# Side-chain recognition between a minibinder and a DinB family protein

Target, a DinB family protein from Chloroflexota: MSTLWTNLAHPLPGYTPSLAMALWQLEDSRRRTLRWLATVDPALVDWEPGGGEAVNTLGTLLYHIGAIEIDWVFSDILQTGFPADIDRIFDVDVRDESGRLSAIRGQSIDQHLHRLQVARHAVLDALRPMTETDYVRPRTMERYLVSPAWALHHLAQHEAEHRGEMMALISRAPKPPMD

Starting minibinder, 94 residues: GGFFFRDGALFVYDRDDDAFEVSEEDAFPALFAIIRRYFRRSPGPRGRESATRVFRAFMRLRFGIEVSEEEARREAEESRDPEYARRFAERMLR

Modelled complex:
Amino acid sequence: MSTLWTNLAHPLPGYTPSLAMALWQLEDSRRRTLRWLATVDPALVDWEPGGGEAVNTLGTLLYHIGAIEIDWVFSDILQTGFPADIDRIFDVDVRDESGRLSAIRGQSIDQHLHRLQVARHAVLDALRPMTETDYVRPRTMERYLVSPAWALHHLAQHEAEHRGEMMALISRAPKPPMD
Amino acid sequence: GGFFFRDGALFVYDRDDDAFEVSEEDAFPALFAIIRRYFRRSPGPRGRESATRVFRAFMRLRFGIEVSEEEARREAEESRDPEYARRFAERMLR
């Protein structure tokens, strides 16, 4: 008799129920990103196709995923601004003057993963006291309304979409036994 | 937040990846919203640096005007006051 595959959700303990489930979704999305990255040659972190094609590199997208997570949580949901240690490690603006993602080069995959881990820990710590009522309460921003529930859903989608972008890019890289 | 020009039209990122075309009338309100977001994100010197850079880039790209760093820093700080920002936008649209 073979074992069954399991596809179960595991809400994070210590959070109000709806938030606990949303945080599991974020953690599951991150787990899929990390699993895929483990198959990628680390030397490809800043790789791009030749010929002048404008692309977002792996390193740029890893920075961006973390930067957007921090921004939604601390700027919009909590409205406290970045904690000082987070501000120091997310010190490049998300976009440049042309509207493209700011290029992040010269850092290893491990450095990028560490930054993501520090960001996630800060988010998890900051959201721990949130109640079910607060989780769905809209925040009024200058040009839109946003609730924590919407933002966390968006962040899960956001990482998945950029993971797809990273996978599509890397699929174009040379795959020798190696290089 | 950010912005870019495409075929003479201004586009603004309202959130992370959604860009919207902005009318000429709304260009300065959109810029000042971006600036205030940088101050909200990082209230200290880094937010000021980002707001200054964005103001300078916008004036150069939209109007061809090279604003000094010191002048741009002052304008970005003053534009945090909505009344100041409104008056500035009105002057620039004359």
């Amino acid at each position: 008799m073979s074992t069954l595959w399991t596809n179960l959700a595991h809400p994070l303990p210590g959070y109000t129920p709806s938030l606990a489930m949303a945080l599991w979704q974020l953690e599951d999305s991150r787990r899929r990103t990390l699993r895929w990255l483990a198959t990628v040659d680390p030397a490809l972190v800043d790789w791009e196709p030749g010929g002048g094609e404008a692309v977002n590199t792996l390193g740029t997208l890893l920075y961006h995923i973390g930067a957007i997570e921090i921004d939604w949580v601390f700027s919009d949901i909590l409205q406290t601004g970045f904690p000082a240690d987070i501000d120091r490690i997310f010190d490049v603006d998300v976009r440049d003057e042309s509207g493209r993602l700011s290029a992040i080069r010269g850092q290893s995959i491990d450095q990028h993963l560490h930054r993501l881990q520090v960001a996630r820990h800060a988010v998890l710590d900051a959201l721990r006291p949130m109640t079910e009522t607060d989780y769905v309460r809209p925040r009024t921003m200058e040009r839109y309304l946003v609730s924590p529930a919407w933002a966390l859903h968006h962040l899960a989608q956001h990482e998945a979409e950029h993971r797809g972008e990273m996978m599509a890019l890397i699929s174009r890289a040379p795959k020798p036994p190696m290089d | 937040g950010g912005f870019f020009f495409r075929d003479g039209a201004l586009f603004v990122y309202d959130r992370d990846d959604d860009a919207f075309e902005v009318s000429e009338e709304d260009a300065f309100p959109a810029l000042f919203a971006i600036i205030r977001r940088y101050f909200r994100r990082s209230p200290g010197p880094r937010g000021r640096e980002s707001a200054t850079r964005v103001f300078r880039a916008f004036m150069r790209l939209r109007f061809g005007i090279e604003v000094s760093e010191e002048e741009a820093r002052r304008e970005a700080e003053e534009s945090r006051d909505p009344e100041y920002a409104r008056r500035f936008a009105e002057r620039m649209l004359r």

The target site combined helices bearing His64, Ile68, Asp71, Trp72, Asp76, Asp87, His154, His158 and His162 with loops bearing Phe82, Asp93 to Gly99, and Glu142 to Tyr144. The binder faced it with two strands, the loop after them and two arginine-rich helices. Nothing was assayed: all structures and effects on binding were computed predictions.

In each round, a script made several substitutions in the parent sequence, the best binder so far, so their individual effects could only be inferred.

## Round 1

Y13E, R15I, R40K and R41H were together predicted to impair binding severely. In the parent, strand residue Tyr13 hydrogen-bonded to target Arg95, and loop residue Arg15 lay against target Trp150. First-helix Arg40 and Arg41 formed salt bridges with target Glu142 and Asp71. The variant could not be placed reliably, perhaps because it offered less positive charge to an acidic surface.

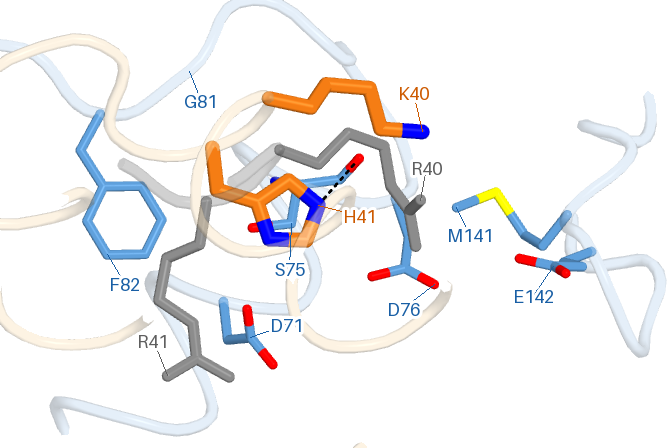
R41H and R40K near target Asp71, Phe82 and Glu142, with old side chains gray, new ones orange and target residues blue. Here and below, any dashes link polar atoms that lie close in one sampled model; the description keeps to bonds found in a majority of the models.

## Round 2

The combination R41N, S42Y and R53D was far inferior by the score and gave no dependable binding geometry. Besides changing binder Arg41, it replaced loop residue Ser42, which had hydrogen-bonded to target Asp87, and second-helix Arg53, which had paired with target Asp93. An aspartate at binder position 53 may have turned attraction into repulsion.

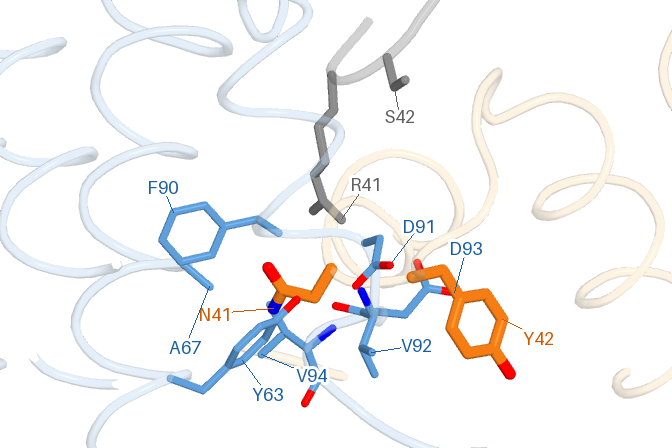
R41N and S42Y, overlaid on the parent's pose, with target Phe90, Asp91 and Asp93.

## Round 3

F4L, D16E, A33D and R46Q were predicted to impair binding. The binder's loop residue Asp16 had hydrogen-bonded to target Trp72 and His154, an arrangement that a longer glutamate might not fit. Glutamine could not reproduce the salt bridge from second-helix Arg46 to target Asp87, and binder Asp33 potentially brought a like charge near target Glu142. The modelled complex was too uncertain to distinguish these explanations.

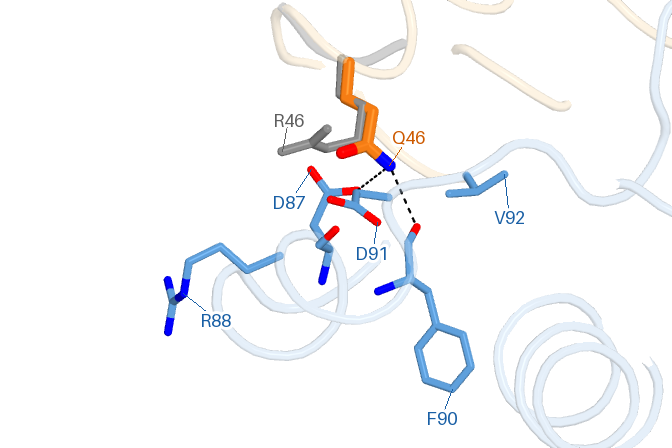
R46Q beside target Asp87, Phe90 and Asp91.

## Round 4

With D14E, Y38F and R41Q, the design was superior by the score and became the parent sequence. Binder loop position 14, previously without a stable partner, now rested against target Tyr144. In the first helix, Phe38 kept the contact with target Asp93 without a hydroxyl. Binder Gln41 replaced the salt bridge to target Asp71 with a hydrogen bond, while preserving the packing and backbone hydrogen bond with target Phe82. A positive charge was apparently dispensable there.

Elsewhere, binder Asp16 gained hydrogen bonds to target His64 and His158, and binder Arg40 gained one to the backbone of target Ser75.

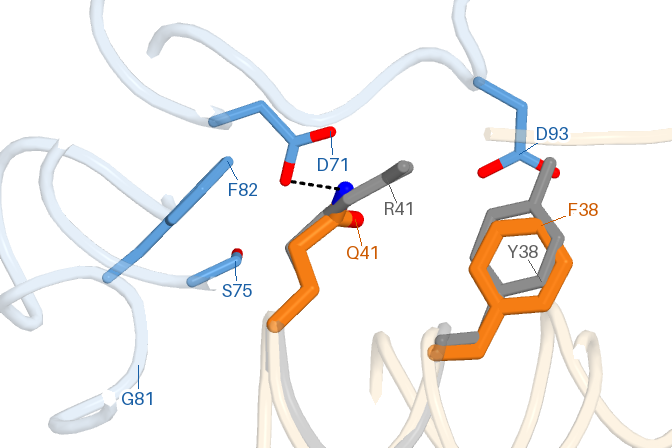
R41Q and Y38F with target Asp71, Phe82 and Asp93.

## Round 5

F4L, R36A, R37M and R46K were predicted to impair binding greatly. On the binder's first helix, Arg36 had paired with target Glu142, and Arg37 with target Asp71 and Asp76. Alanine and methionine offered these carboxylates neither charge nor side-chain hydrogen bonds, which may explain why no credible complex emerged.

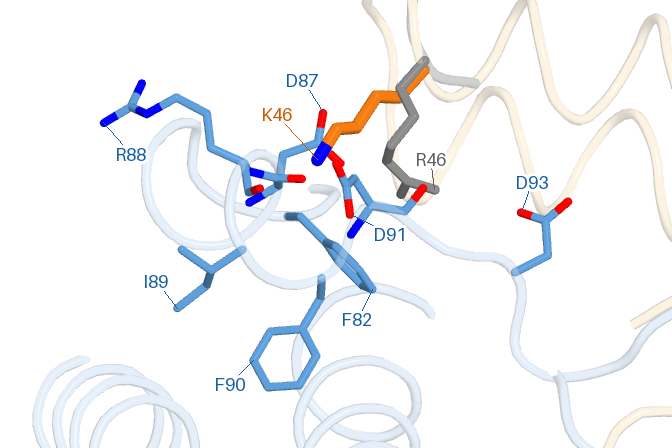
R46K, superimposed on the parent's pose, near target Asp87, Asp91 and Asp93.

## Round 6

G2A, F5Q, D17E and R37K were predicted to improve binding greatly, and all were carried into the new parent sequence. Binder loop residue Asp17 had made no persistent contact. Glu17, one methylene longer, hydrogen-bonded to target His64, His158 and His162 and formed a salt bridge with target Arg95, while binder Asp16 gave up its bond to His64. This extra reach was a plausible source of the gain, although it was never tested alone.

Binder Lys37 kept the bridge to target Asp71 but lost arginine's links to target Asp76 and Tyr144. On the first strand, Ala2 only grazed the target and Gln5 had no lasting contact. Binder Glu14 shifted to target Arg143, and binder Arg15 moved from target Trp150 to Tyr144.

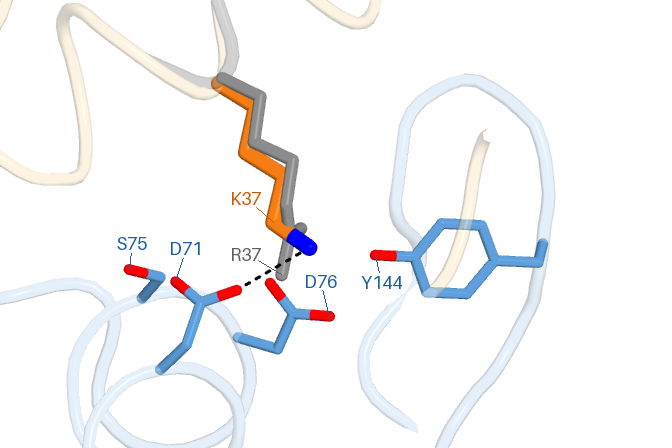
R37K with target Asp71, Asp76 and Tyr144.

## Round 7

The variant carrying A2Y, Y13Q, D16S and R36K was far inferior by the score, and its placement was unresolved. Binder Tyr13 had lain against target Arg95 and Gly99, while binder Asp16 had touched target Ile68 and bonded to Trp72 and His154. Losing both the ring and the carboxylate may have undermined the binder's loop.

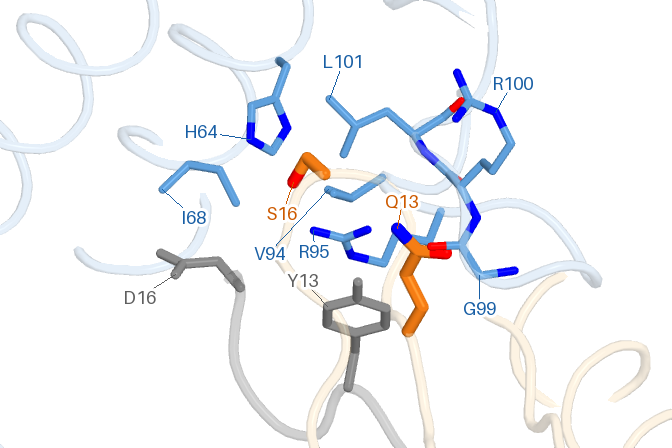
D16S and Y13Q, laid onto the parent's pose, near target Ile68, Arg95 and Gly99.

## Round 8

E17A, F38V, R40F and R53Y were predicted to impair binding sharply. Alanine removed the binder carboxylate that had engaged the target's histidine cluster. Aromatic rings also replaced binder Arg40 and Arg53, the salt-bridge partners of target Asp76 and Asp93. Any of these losses could have contributed to the lack of a reliable complex.

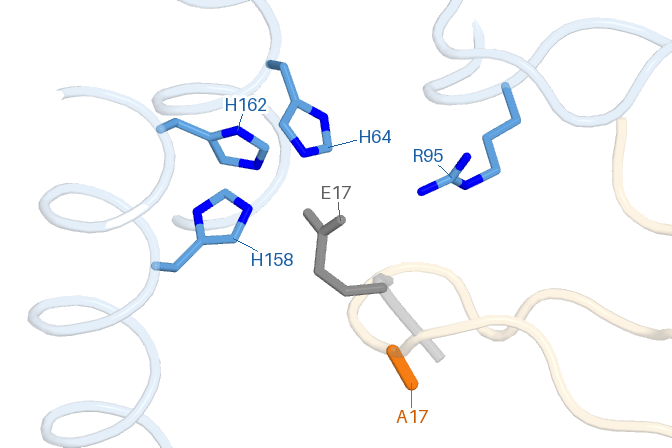
E17A, overlaid on the parent's pose, with target His64, Arg95, His158 and His162.

## Round 9

By the score, F4M, A30M and S50G made a far inferior design. The binder's first-strand Phe4 had covered target Ser98 and Gly99, first-helix Ala30 had brushed target Arg143, and second-helix Ser50 had hydrogen-bonded to target Asp93. The variant settled in a different orientation, where none of the three new residues held a contact.

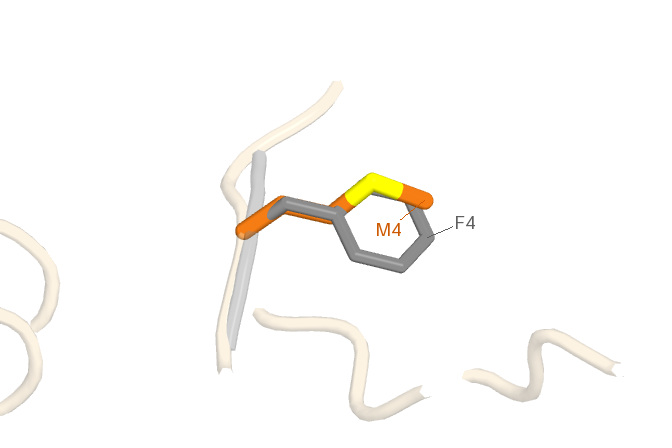
F4M, with the parent laid onto the new pose and no target residue close enough to draw.

## Round 10

E14F, A19V, P29E and F38Y were inferior by the score. In the binder's loop, Phe14 still lay against target Arg143 but could not form glutamate's salt bridge, and position 19 remained without a partner. First-helix Glu29 bridged to that arginine instead, and binder Tyr38 still touched target Asp93. Binder Arg40 lost its bridge to target Asp76. These mixed changes did not clearly explain the decline.

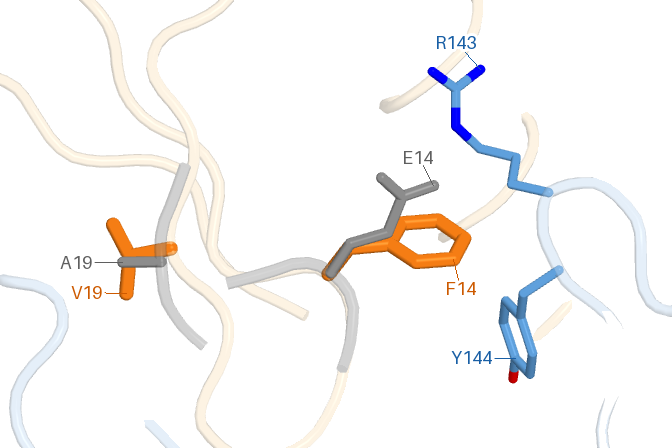
E14F and A19V with target Arg143 and Tyr144.

## Round 11

V12F, Y13F, P29L and K37R were predicted to impair binding strongly, and no trustworthy geometry resulted. The old contacts offered little explanation: binder Val12 had no stable partner, Pro29 only skimmed target Arg143, and earlier parents had accommodated Arg37. Added bulk in the binder's second strand might have disturbed its fold.

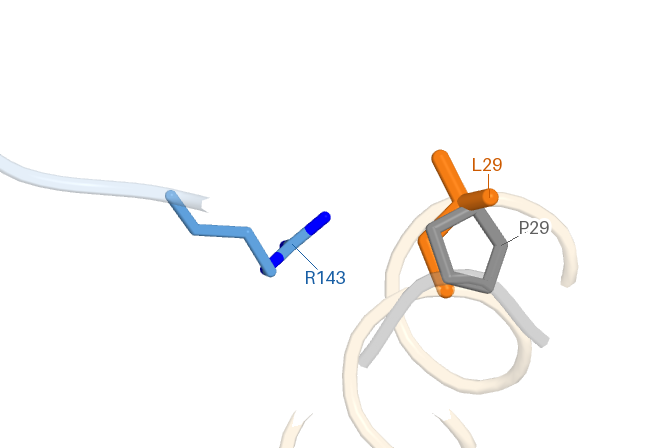
P29L, superimposed on the parent's pose, beside target Arg143.

## Round 12

R15D, P29D, S50T and R53H left the design far inferior by the score, with its docking uncertain. Binder Arg15 had rested on target Trp72 and Tyr144, whose aromatic rings would generally suit a long cation better than a short anion. Both second-helix partners of target Asp93, Ser50 and Arg53, changed as well.

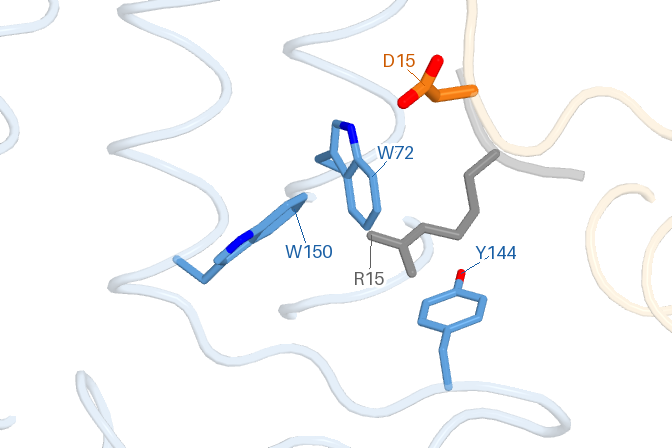
R15D, laid onto the parent's pose, with target Trp72, Tyr144 and Trp150.

## Round 13

F4L, R15K and S42E were predicted to impair binding severely. The first two preserved hydrophobicity and charge, respectively, but removed flat groups that had lain against the target. The third put an acid where binder Ser42 had bonded to target Asp87. Repulsion was plausible, although no dependable structure was available to show it.

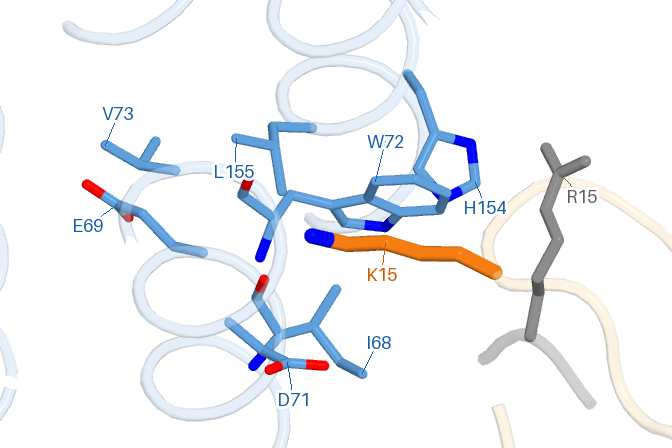
R15K, overlaid on the parent's pose, near target Ile68, Trp72 and His154.

## Round 14

The set A2K, Q41K and R60N was far inferior by the score. Binder Lys41 formed a salt bridge with target Asp71 and kept the contacts with target Phe82, suggesting that the trouble lay elsewhere. Second-helix Asn60 lost arginine's bridge to target Glu97, and first-strand Lys2 found no partner. Binder Phe4 also left target Ser98 and Gly99, and binder Arg40 lost its bridge to target Asp76.

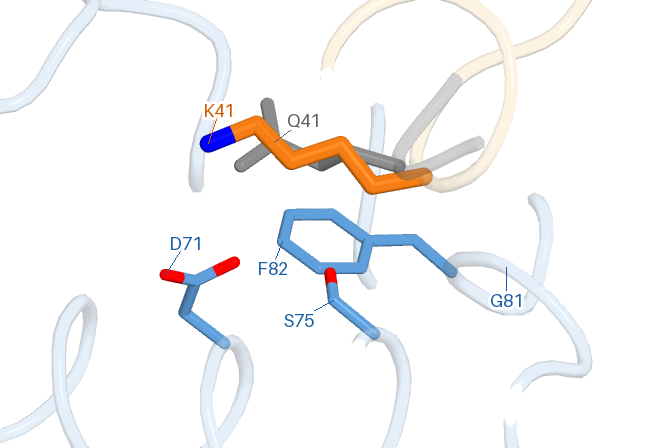
Q41K with target Asp71, Ser75 and Phe82.

## Round 15

E14Q, D16Q and R60Y were predicted to impair binding greatly, and the binder found no well-defined position. Neutral amides replaced the binder loop acids that had engaged target Arg143, Trp72 and His154, while tyrosine removed the charge facing target Glu97. Hydrogen-bonding capacity alone seemed insufficient in at least one of these places.

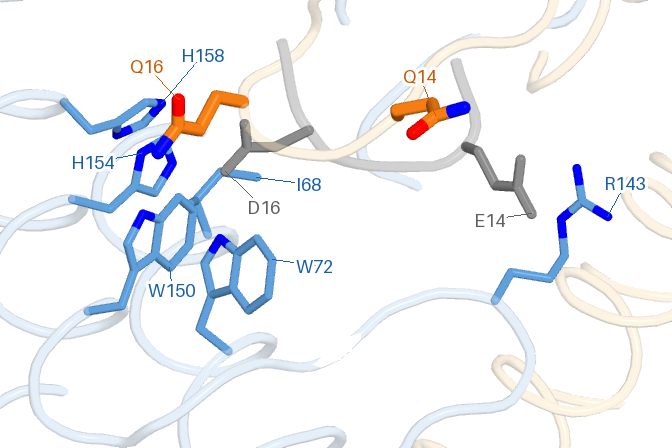
D16Q and E14Q, superimposed on the parent's pose, with target Trp72, Arg143 and His154.

## Round 16

F4L, E17L, R40L and R60F produced a variant far inferior by the score. Leucine at binder position 17 could not reproduce glutamate's bonds to the target's histidines and Arg95. Nonpolar groups likewise replaced the partners of target Asp76 and Glu97. No convincing complex formed, consistent with a site that favored polar complementarity.

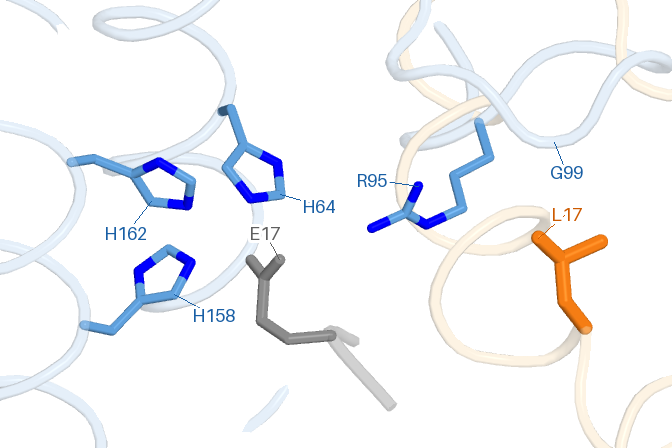
E17L, laid onto the parent's pose, near target His64, Arg95, His158 and His162.

## Round 17

D26W, P29K, A30W and Q41M were predicted to impair binding strongly, leaving the geometry undetermined. Binder loop residue Asp26 had paired with target Arg143, with binder Pro29 and Ala30 close by, so two indoles and a lysine may have crowded or repelled that arginine. Methionine also lacked the amide through which binder Gln41 had bonded to target Asp71.

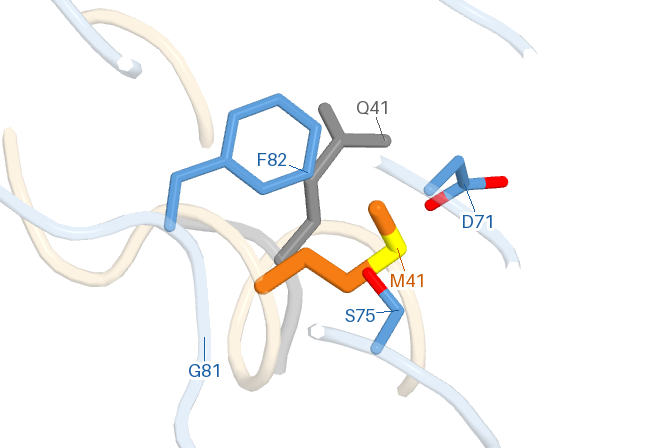
Q41M, overlaid on the parent's pose, with target Asp71 and Phe82.

## What the predictions favored

The best design came from round 6. It carried G2A, F5Q, D14E, D17E, R37K, Y38F and R41Q, had a confidently modelled interface, and was far superior to the start by the score.

Final sequence: GAFFQRDGALFVYERDEDAFEVSEEDAFPALFAIIRKFFRQSPGPRGRESATRVFRAFMRLRFGIEVSEEEARREAEESRDPEYARRFAERMLR

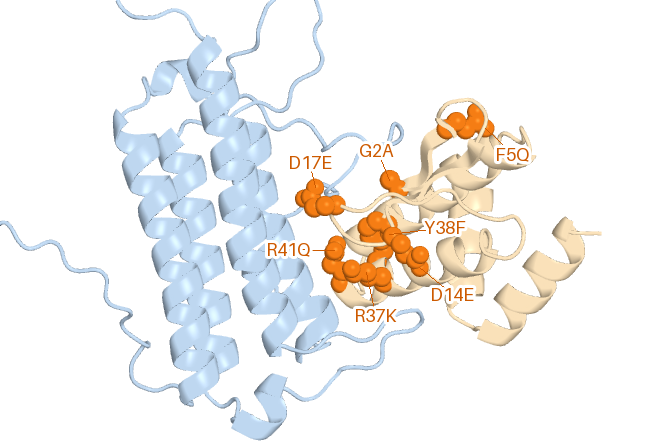
The final complex, with the target pale blue, the binder pale orange and side chains that differ from the start as orange spheres.

The predictions favored an acidic binder loop with side chains of suitable length: Glu17 for target His64, His158, His162 and Arg95, Asp16 for target Trp72 and His154, and Glu14 and Asp26 for target Arg143. Flat binder groups supplied packing, with Phe4 and Tyr13 against the target loop around Gly99, and Arg15 against target Trp72 and Tyr144.

Along the binder's helices, they favored cations: Arg36, Lys37, Arg40, Arg46, Arg53 and Arg60 met target Glu142, Asp71, Asp76, Asp87, Asp93 and Glu97, respectively. Binder Gln41, Ser42 and Ser50 added neutral hydrogen-bonding groups, and Phe38 lay against target Asp93.

Although no substitution was tested alone, the predictions argued against neutralizing the loop acids, replacing Phe4, crowding target Arg143, or exchanging the polar partners of the target's carboxylates for acidic or nonpolar side chains.